Student: The target is a bacterial isopentenyl-diphosphate Delta-isomerase, an enzyme of isoprenoid synthesis.

Its sequence is: MHNKVILVDKNDQQIGTMDKLSAHVENRLHRAFSIFIFNHTGELLLQQRAHDKYHSGGLWSNTCCSHPMPGELTIDAAHRRLQEEMGFDCPLQEQSSLTYRAELDNGLTENEFDHIFFGRYDGNPVVNTDEAIDWQWIATDTLLQSLKRQPESFTSWLKLIIKQNKLNF

The starting design, a 63-residue minibinder, is: SRREIRRALEELMEKNPDVSAKEMLKLMKEVIDELGYDFEDPATFDVFEDVFVEFLRERRRRQ

Backbone model:
């Protein structure tokens, strides 16, 4: 299993590699991606993170988030992880990026240069239960209401990405 | 062996329930090295990750 992430500077230039747990414990800026899949009616596919994830277990997140491995193009990693976590693939297009920093519920930190990808898919996923315990299609208006009423049920990065209007709702 | 690594890391966790995540990460890497294993070996890392996640989970329960 490959367990390293790509360390980057603020301009997404690679400056090294580090094992993923050390990078999170030591608050190192590393390359990541977030995938947002919509169906033909404009609903967003969410995953509910498995409870044994090292952080944010049980919380609802966008379709897929992960890290490219050293030597892997970010778009290739996005396709690979979408297939691995959600059981499907589809065309993806990067729309934006942001730097994301937060303390997580277990005392670890995320410090990521996050590449945001969009795609369309009208089937239902077959989730990898090691990664996700549930999924749902959610209308964007319903998602925004849920974020206001129960913000604690969603990952911090989903809330930030939406707040920063990176999805162009 | 995976059993040897797991047992050593779990014992470390039991003896150090209140250390920070950063301190535990350092301690676990030292134990793995003292046992003669390579932290970057995938099989070794898998065991470490499993136990480290348990450590983080136990810390949350104690809050």
């Amino acid at each position: 299993m490959h367990n390293k992430v790509i360390l980057v500077d603020k301009n997404d230039q690679q400056i090294g590699t580090m094992d993923k747990l050390s990078a999170h414990v030591e608050n190192r800026l590393h390359r990541a991606f977030s995938i947002f899949i919509f169906n033909h009616t404009g609903e967003l596919l969410l995953q509910q993170r498995a409870h044994d994830k090292y952080h944010s277990g049980g919380l609802w997140s966008n379709t897929c988030c992960s890290h490219p491995m050293p030597g892997e193009l970010t778009i290739d990693a996005a396709h690979r992880r979408l297939q691995e976590e959600m059981g499907f693939d589809c065309p993806l297009q990067e729309q934006s990026s942001l730097t994301y920093r937060a303390e997580l519920d277990n005392g670890l930190t995320e410090n990521e240069f996050d590449h945001i990808f969009f795609g369309r898919y009208d089937g239902n996923p077959v989730v990898n239960t090691d990664e996700a315990i549930d999924w749902q299609w959610i209308a964007t208006d319903t998602l925004l209401q849920s974020l206001k009423r129960q913000p604690e049920s969603f990952t911090s990065w989903l809330k930030l990405i939406i707040k920063q209007n990176k999805l162009n709702f | 062996s995976r059993r040897e690594i797991r047992r050593a890391l779990e014992e470390l966790m039991e003896k150090n329930p209140d250390v920070s995540a950063k301190e535990m990460l350092k301690l676990m890497k030292e134990v793995i090295d003292e046992l003669g294993y390579d932290f970057e070996d995938p099989a070794t890392f898998d065991v470490f990750e499993d136990v480290f996640v348990e450590f983080l989970r136990e810390r949350r329960r104690r809050q």

Where does it sit?

Tutor: Its second and third helices cover the target's Asp19 to Val25, reaching the N-terminus on one side and Tyr54, Asn106 and Leu108 on the other. All structures and outcomes here come from computer predictions, with no assay behind them.

Student: What does Ala21Tyr do to the binder?

Tutor: Predicted affinity decreases. Ala21, in helix 2, only grazes the target's Val25, and the mutant cannot be placed reliably. The ring may be too bulky here.

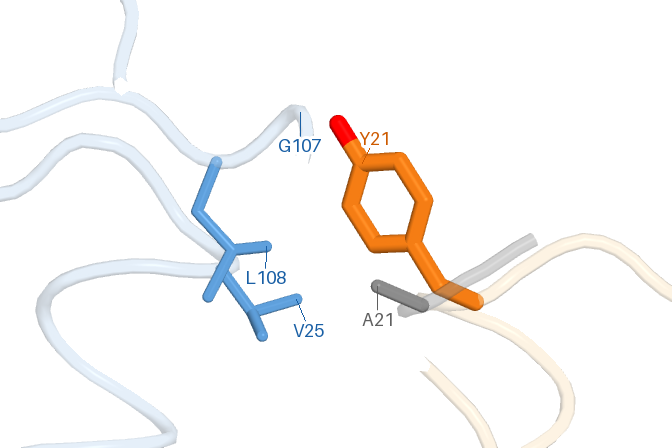
Ala21Tyr near the target's Val25, Gly107 and Leu108, with the old side chain gray, the new one orange and target residues blue. Throughout, dashed lines are the polar contacts of just the one model drawn; the text goes by what most predictions agree on, which may be fewer bonds.

Student: And Phe45Thr/Glu49Ile, in helix 3?

Tutor: This mutant is less likely to bind, by the model. Phe45 lies against the target's Asn3 and Asp19 to Leu21, while Glu49 forms a salt bridge with its Lys20. Removing ring and charge leaves the placement uncertain, and either loss could matter.

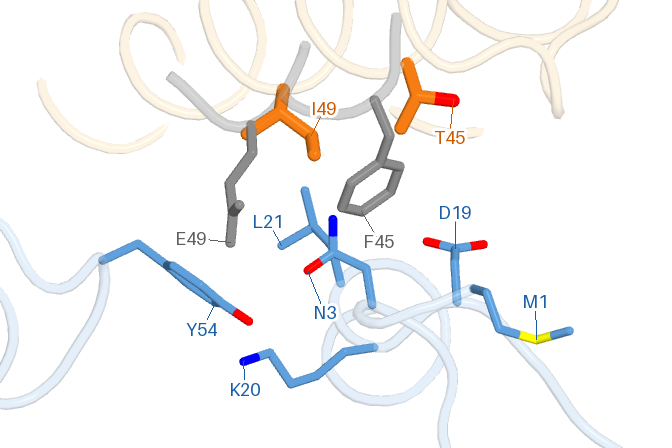
Phe45Thr/Glu49Ile with the target's Asn3, Asp19, Lys20 and Leu21.

Student: What about Asp46Asn/Glu49Asp?

Tutor: Predicted affinity falls, and no dependable pose emerges. Asp46 only brushes the target's Met1. The shorter Asp49 may struggle to reach the target's Lys20, though the two effects cannot be separated.

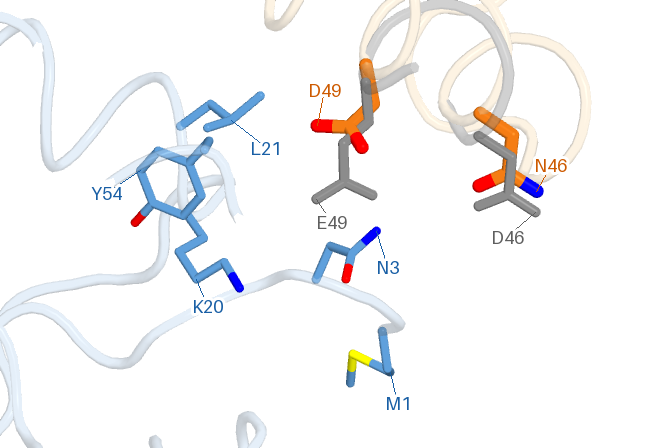
Asp46Asn/Glu49Asp with the target's Met1, Lys20 and Leu21.

Student: How does Phe45Tyr fare?

Tutor: Predicted affinity increases greatly. The ring still meets the target's Asn3 and Asp19, and now there are hydrogen bonds to Asp19 and the Leu21 backbone. The added hydroxyl seems to satisfy polar groups that phenylalanine could only cover. This becomes the working design.

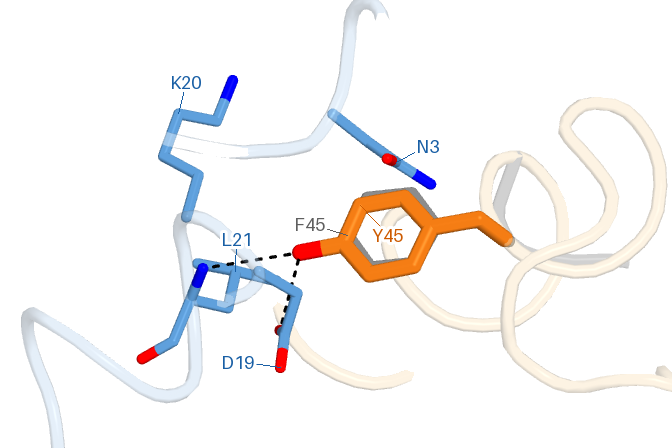
Phe45Tyr among the target's Asn3, Asp19, Lys20 and Leu21.

Student: And adding Pro42Asp?

Tutor: By the model, binding becomes more likely. Pro42, early in helix 3, simply rests against the target's His2. Aspartate hydrogen-bonds to that residue's side chain and backbone and touches Met1, so an acceptor appears to suit this spot. The working design keeps it.

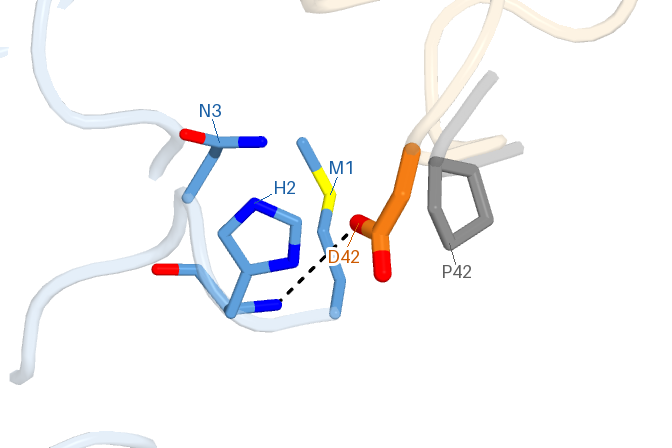
Pro42Asp beside the target's Met1, His2 and Asn3.

Student: What happens with Asp42Asn/Phe52Arg?

Tutor: Predicted affinity drops sharply, with no trustworthy placement. Position 42 loses its charge beside the target's His2, while Phe52, which covers the target's Leu21 and Val25, gains one. Arginine on that greasy patch is a plausible cause, but neither mutation is tested alone.

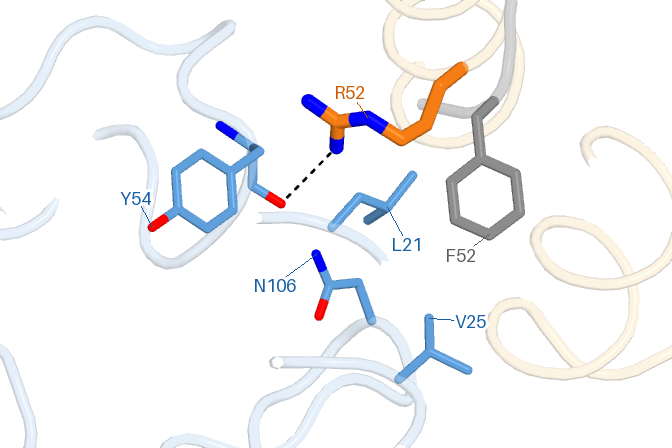
Phe52Arg with the target's Leu21, Val25, Tyr54 and Asn106.

Student: Ala21Asn/Arg60Ala?

Tutor: Predicted affinity is about unchanged. Asn21 skims the target much as alanine does. Arg60, near the binder's end, forms a salt bridge with the target's Asp105 in the working design, and alanine makes no lasting contact, so that bridge looks dispensable. Neither mutation is kept.

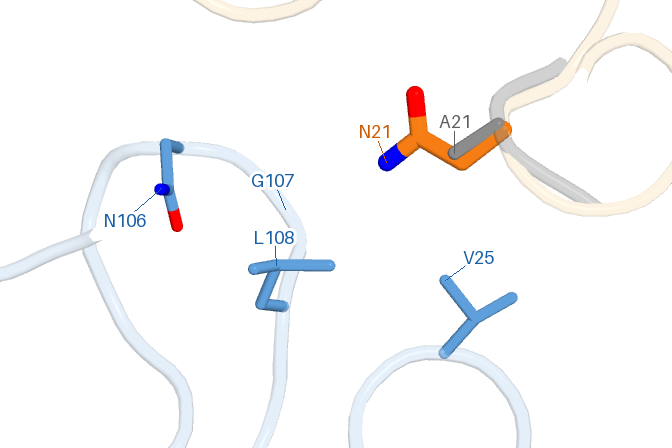
Ala21Asn near the target's Val25, Asn106, Gly107 and Leu108.

Student: What if Ala21Asn comes with Lys22Arg?

Tutor: The model finds binding about as likely as before. Arg22, in helix 2, retains lysine's contact with the target's Val25 and also reaches Glu26, while Asn21 stays peripheral. The working design stands.

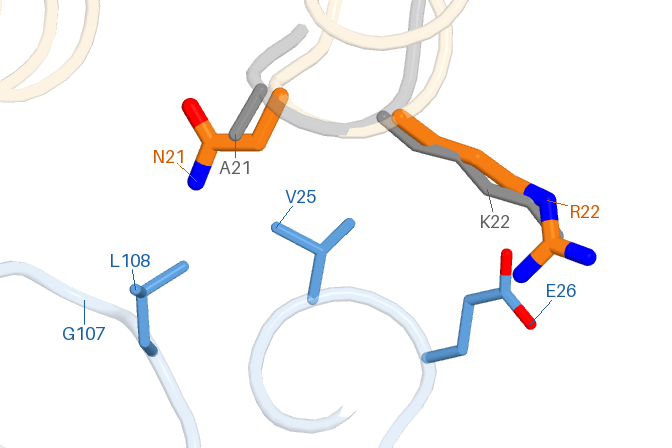
Ala21Asn/Lys22Arg with the target's Val25, Glu26, Gly107 and Leu108.

Student: What does Leu25Tyr give?

Tutor: A large decrease in predicted affinity. Leu25, in helix 2, sits against the target's Ser22 and Val25. Tyrosine adds hydrogen bonds to the target's Asp19 and Ser22, but the binder's Lys29 loses its bond to Ser22, and Asp42 leaves the target's Met1. The larger residue may disturb its neighbours.

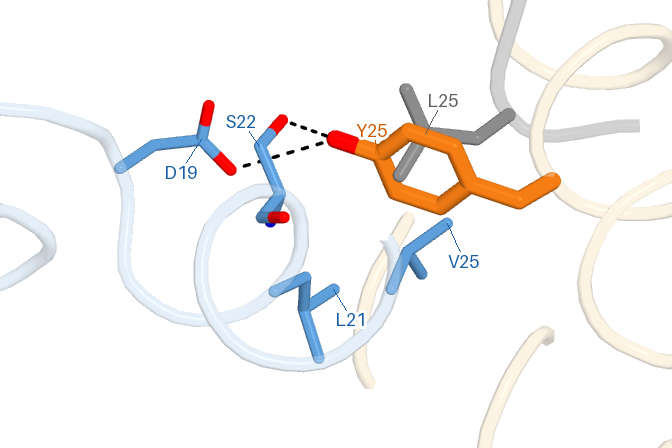
Leu25Tyr with the target's Asp19, Leu21, Ser22 and Val25.

Student: And Lys29Arg/Asp42Tyr?

Tutor: Binding is less likely, by the model. Arg29 preserves the salt bridge with the target's Asp19 but not the hydrogen bond to Ser22. Tyr42 touches the target's His2 without aspartate's hydrogen bonds, and the binder's Arg60 loses its salt bridge. Either mutation could be responsible.

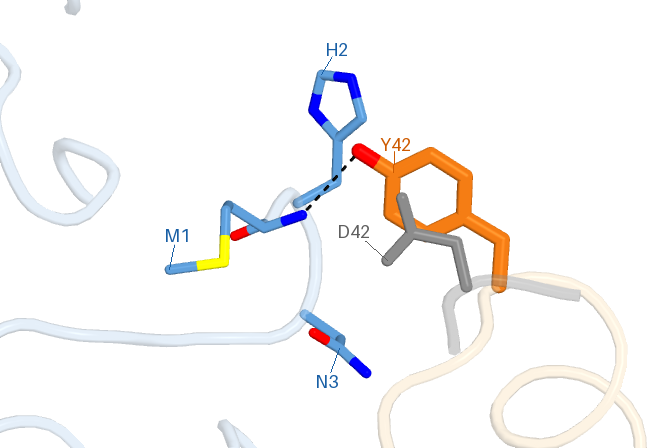
Asp42Tyr beside the target's Met1, His2 and Asn3.

Student: How about Lys22Arg/Arg60Ala?

Tutor: Predicted affinity holds roughly level. Again Arg22 reaches the target's Glu26, and Ala60 gives up the bridge to its Asp105. Both positions seem tolerant, and the working design stays as it is.

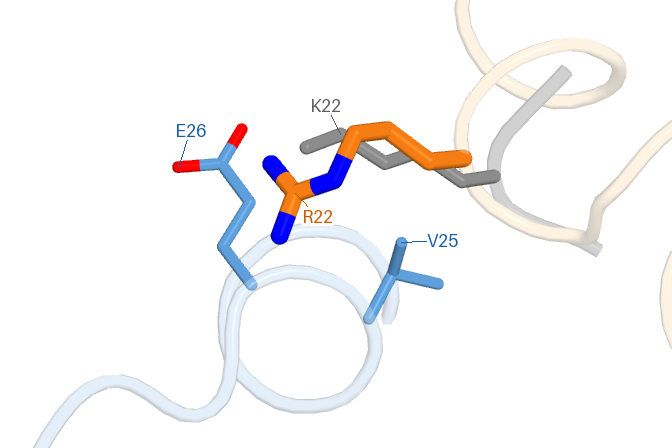
Lys22Arg with the target's Val25 and Glu26.

Student: Leu25Phe/Tyr45Leu?

Tutor: The mutant is far less likely to bind, by the model, and its position is uncertain. Leucine cannot make Tyr45's hydrogen bonds to the target's Asp19 and Leu21 backbone, and a ring at 25 may crowd the target's Ser22 and Val25. Both could contribute.

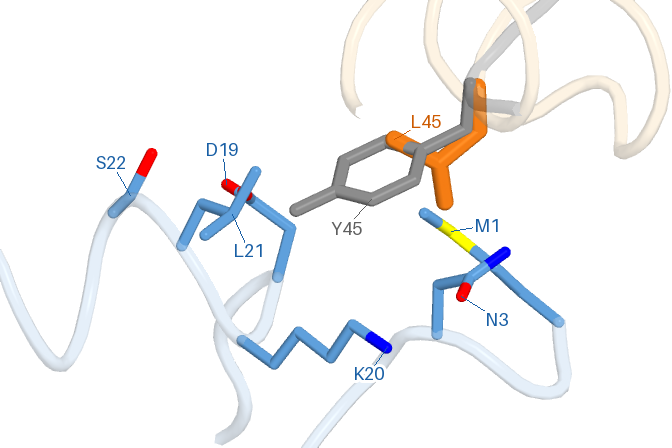
Tyr45Leu, laid onto the earlier design's pose, with the target's Asn3, Asp19 and Leu21.

Student: What about Arg3Ala, in helix 1?

Tutor: Predicted affinity hardly moves. Neither side chain makes lasting contact with the target, and the mutation is not kept.

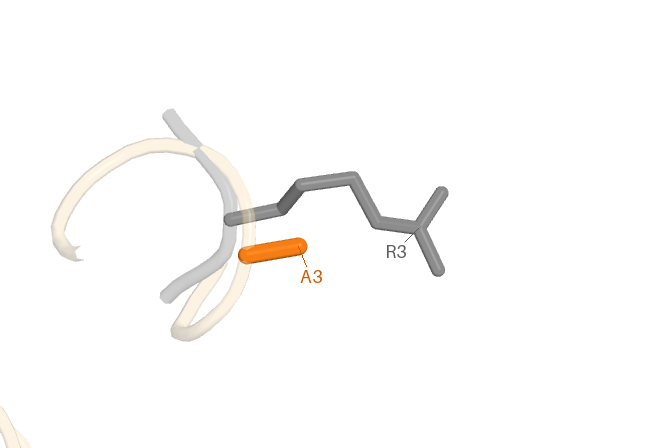
Arg3Ala, with no target residue close enough to be drawn.

Student: And Met13Lys/Phe48Leu?

Tutor: Predicted affinity increases. Position 13, in helix 1, stays off the interface, and Leu48, in helix 3, meets the target's Leu21 as phenylalanine did. Elsewhere, the binder's Leu25 reaches that same Leu21, Asp42 hydrogen-bonds to the target's Asn3, and Tyr45 to its Lys20 backbone, although Arg60's salt bridge goes. A smaller residue at 48 may let the helices settle closer, but neither mutation can be credited alone. Both join the working design.

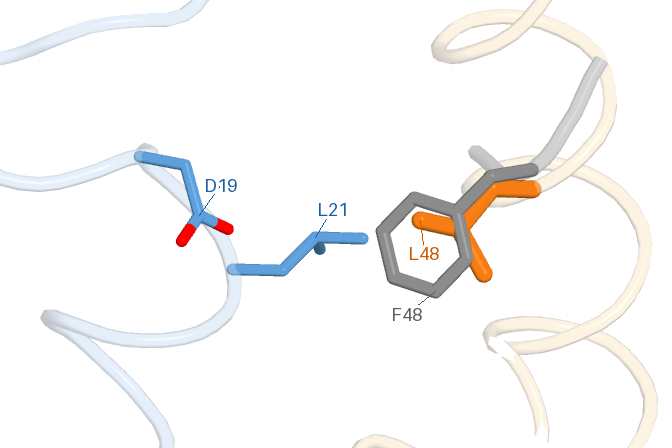
Phe48Leu with the target's Asp19 and Leu21.

Student: What does Leu56Tyr do?

Tutor: It lowers predicted affinity. Leu56, in helix 3, rests on the target's Asn106 and Leu108. Tyrosine keeps those contacts and adds a hydrogen bond to the Gly107 backbone, so the contacts do not explain the decrease.

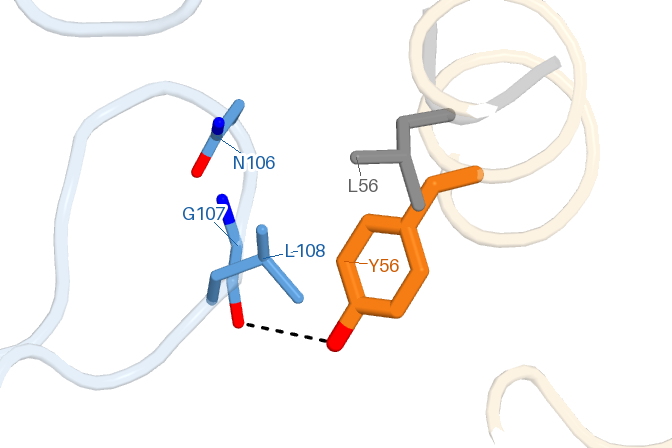
Leu56Tyr with the target's Asn106, Gly107 and Leu108.

Student: And Leu25Tyr, now that Leu48 is present?

Tutor: Predicted affinity decreases here too. Tyr25 keeps leucine's contacts and hydrogen-bonds to the target's Asp19, but the binder's Lys29 loses its links to Asp19 and Ser22, and Asp42 its bond to the target's Asn3. In both backgrounds, tyrosine seems to compete with Lys29.

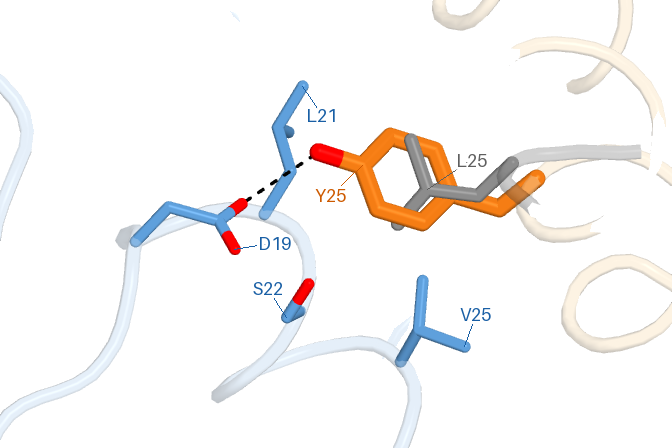
Leu25Tyr with the target's Asp19, Leu21, Ser22 and Val25.

Student: Which design is best overall?

Tutor: The one carrying Met13Lys/Pro42Asp/Phe45Tyr/Phe48Leu. Its predicted affinity is far above the start's, and its interface is modelled with confidence.

Its sequence is: SRREIRRALEELKEKNPDVSAKEMLKLMKEVIDELGYDFEDDATYDVLEDVFVEFLRERRRRQ

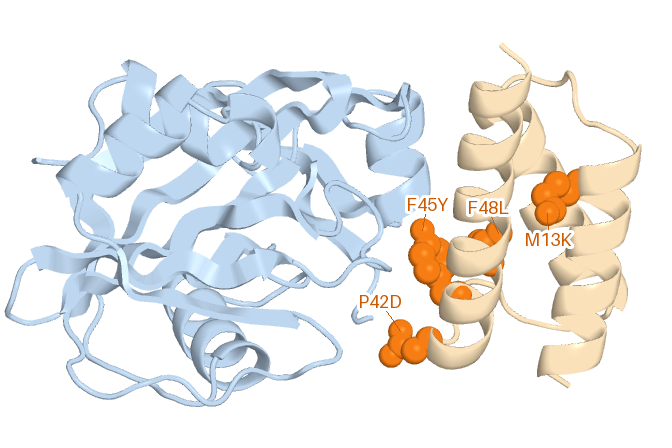
The whole final complex, with the target pale blue, the binder pale orange and side chains that differ from the start as orange spheres.

Student: So what does this target want from a binder?

Tutor: The predictions favor hydrophobic cover for its Leu21 and Val25, supplied by the binder's Leu25, Leu48 and Phe52, with well-placed polar partners around it. The clearest are the binder's Tyr45, bonding to the target's Asp19 and nearby backbone, and Asp42, bonding to its His2 and Asn3. The best design also pairs Lys29 with the target's Asp19 and Ser22, and Glu49 with its Lys20, though these are only changed alongside other mutations. Binder positions 3, 22 and 60 look tolerant.

The predictions argue against tyrosine at binder positions 21, 25 and 56 and, less directly, against removing the ring at 45, replacing Glu49 or putting a charge at 52. An extra hydrogen bond is not enough in itself, especially when it comes at a neighbour's expense.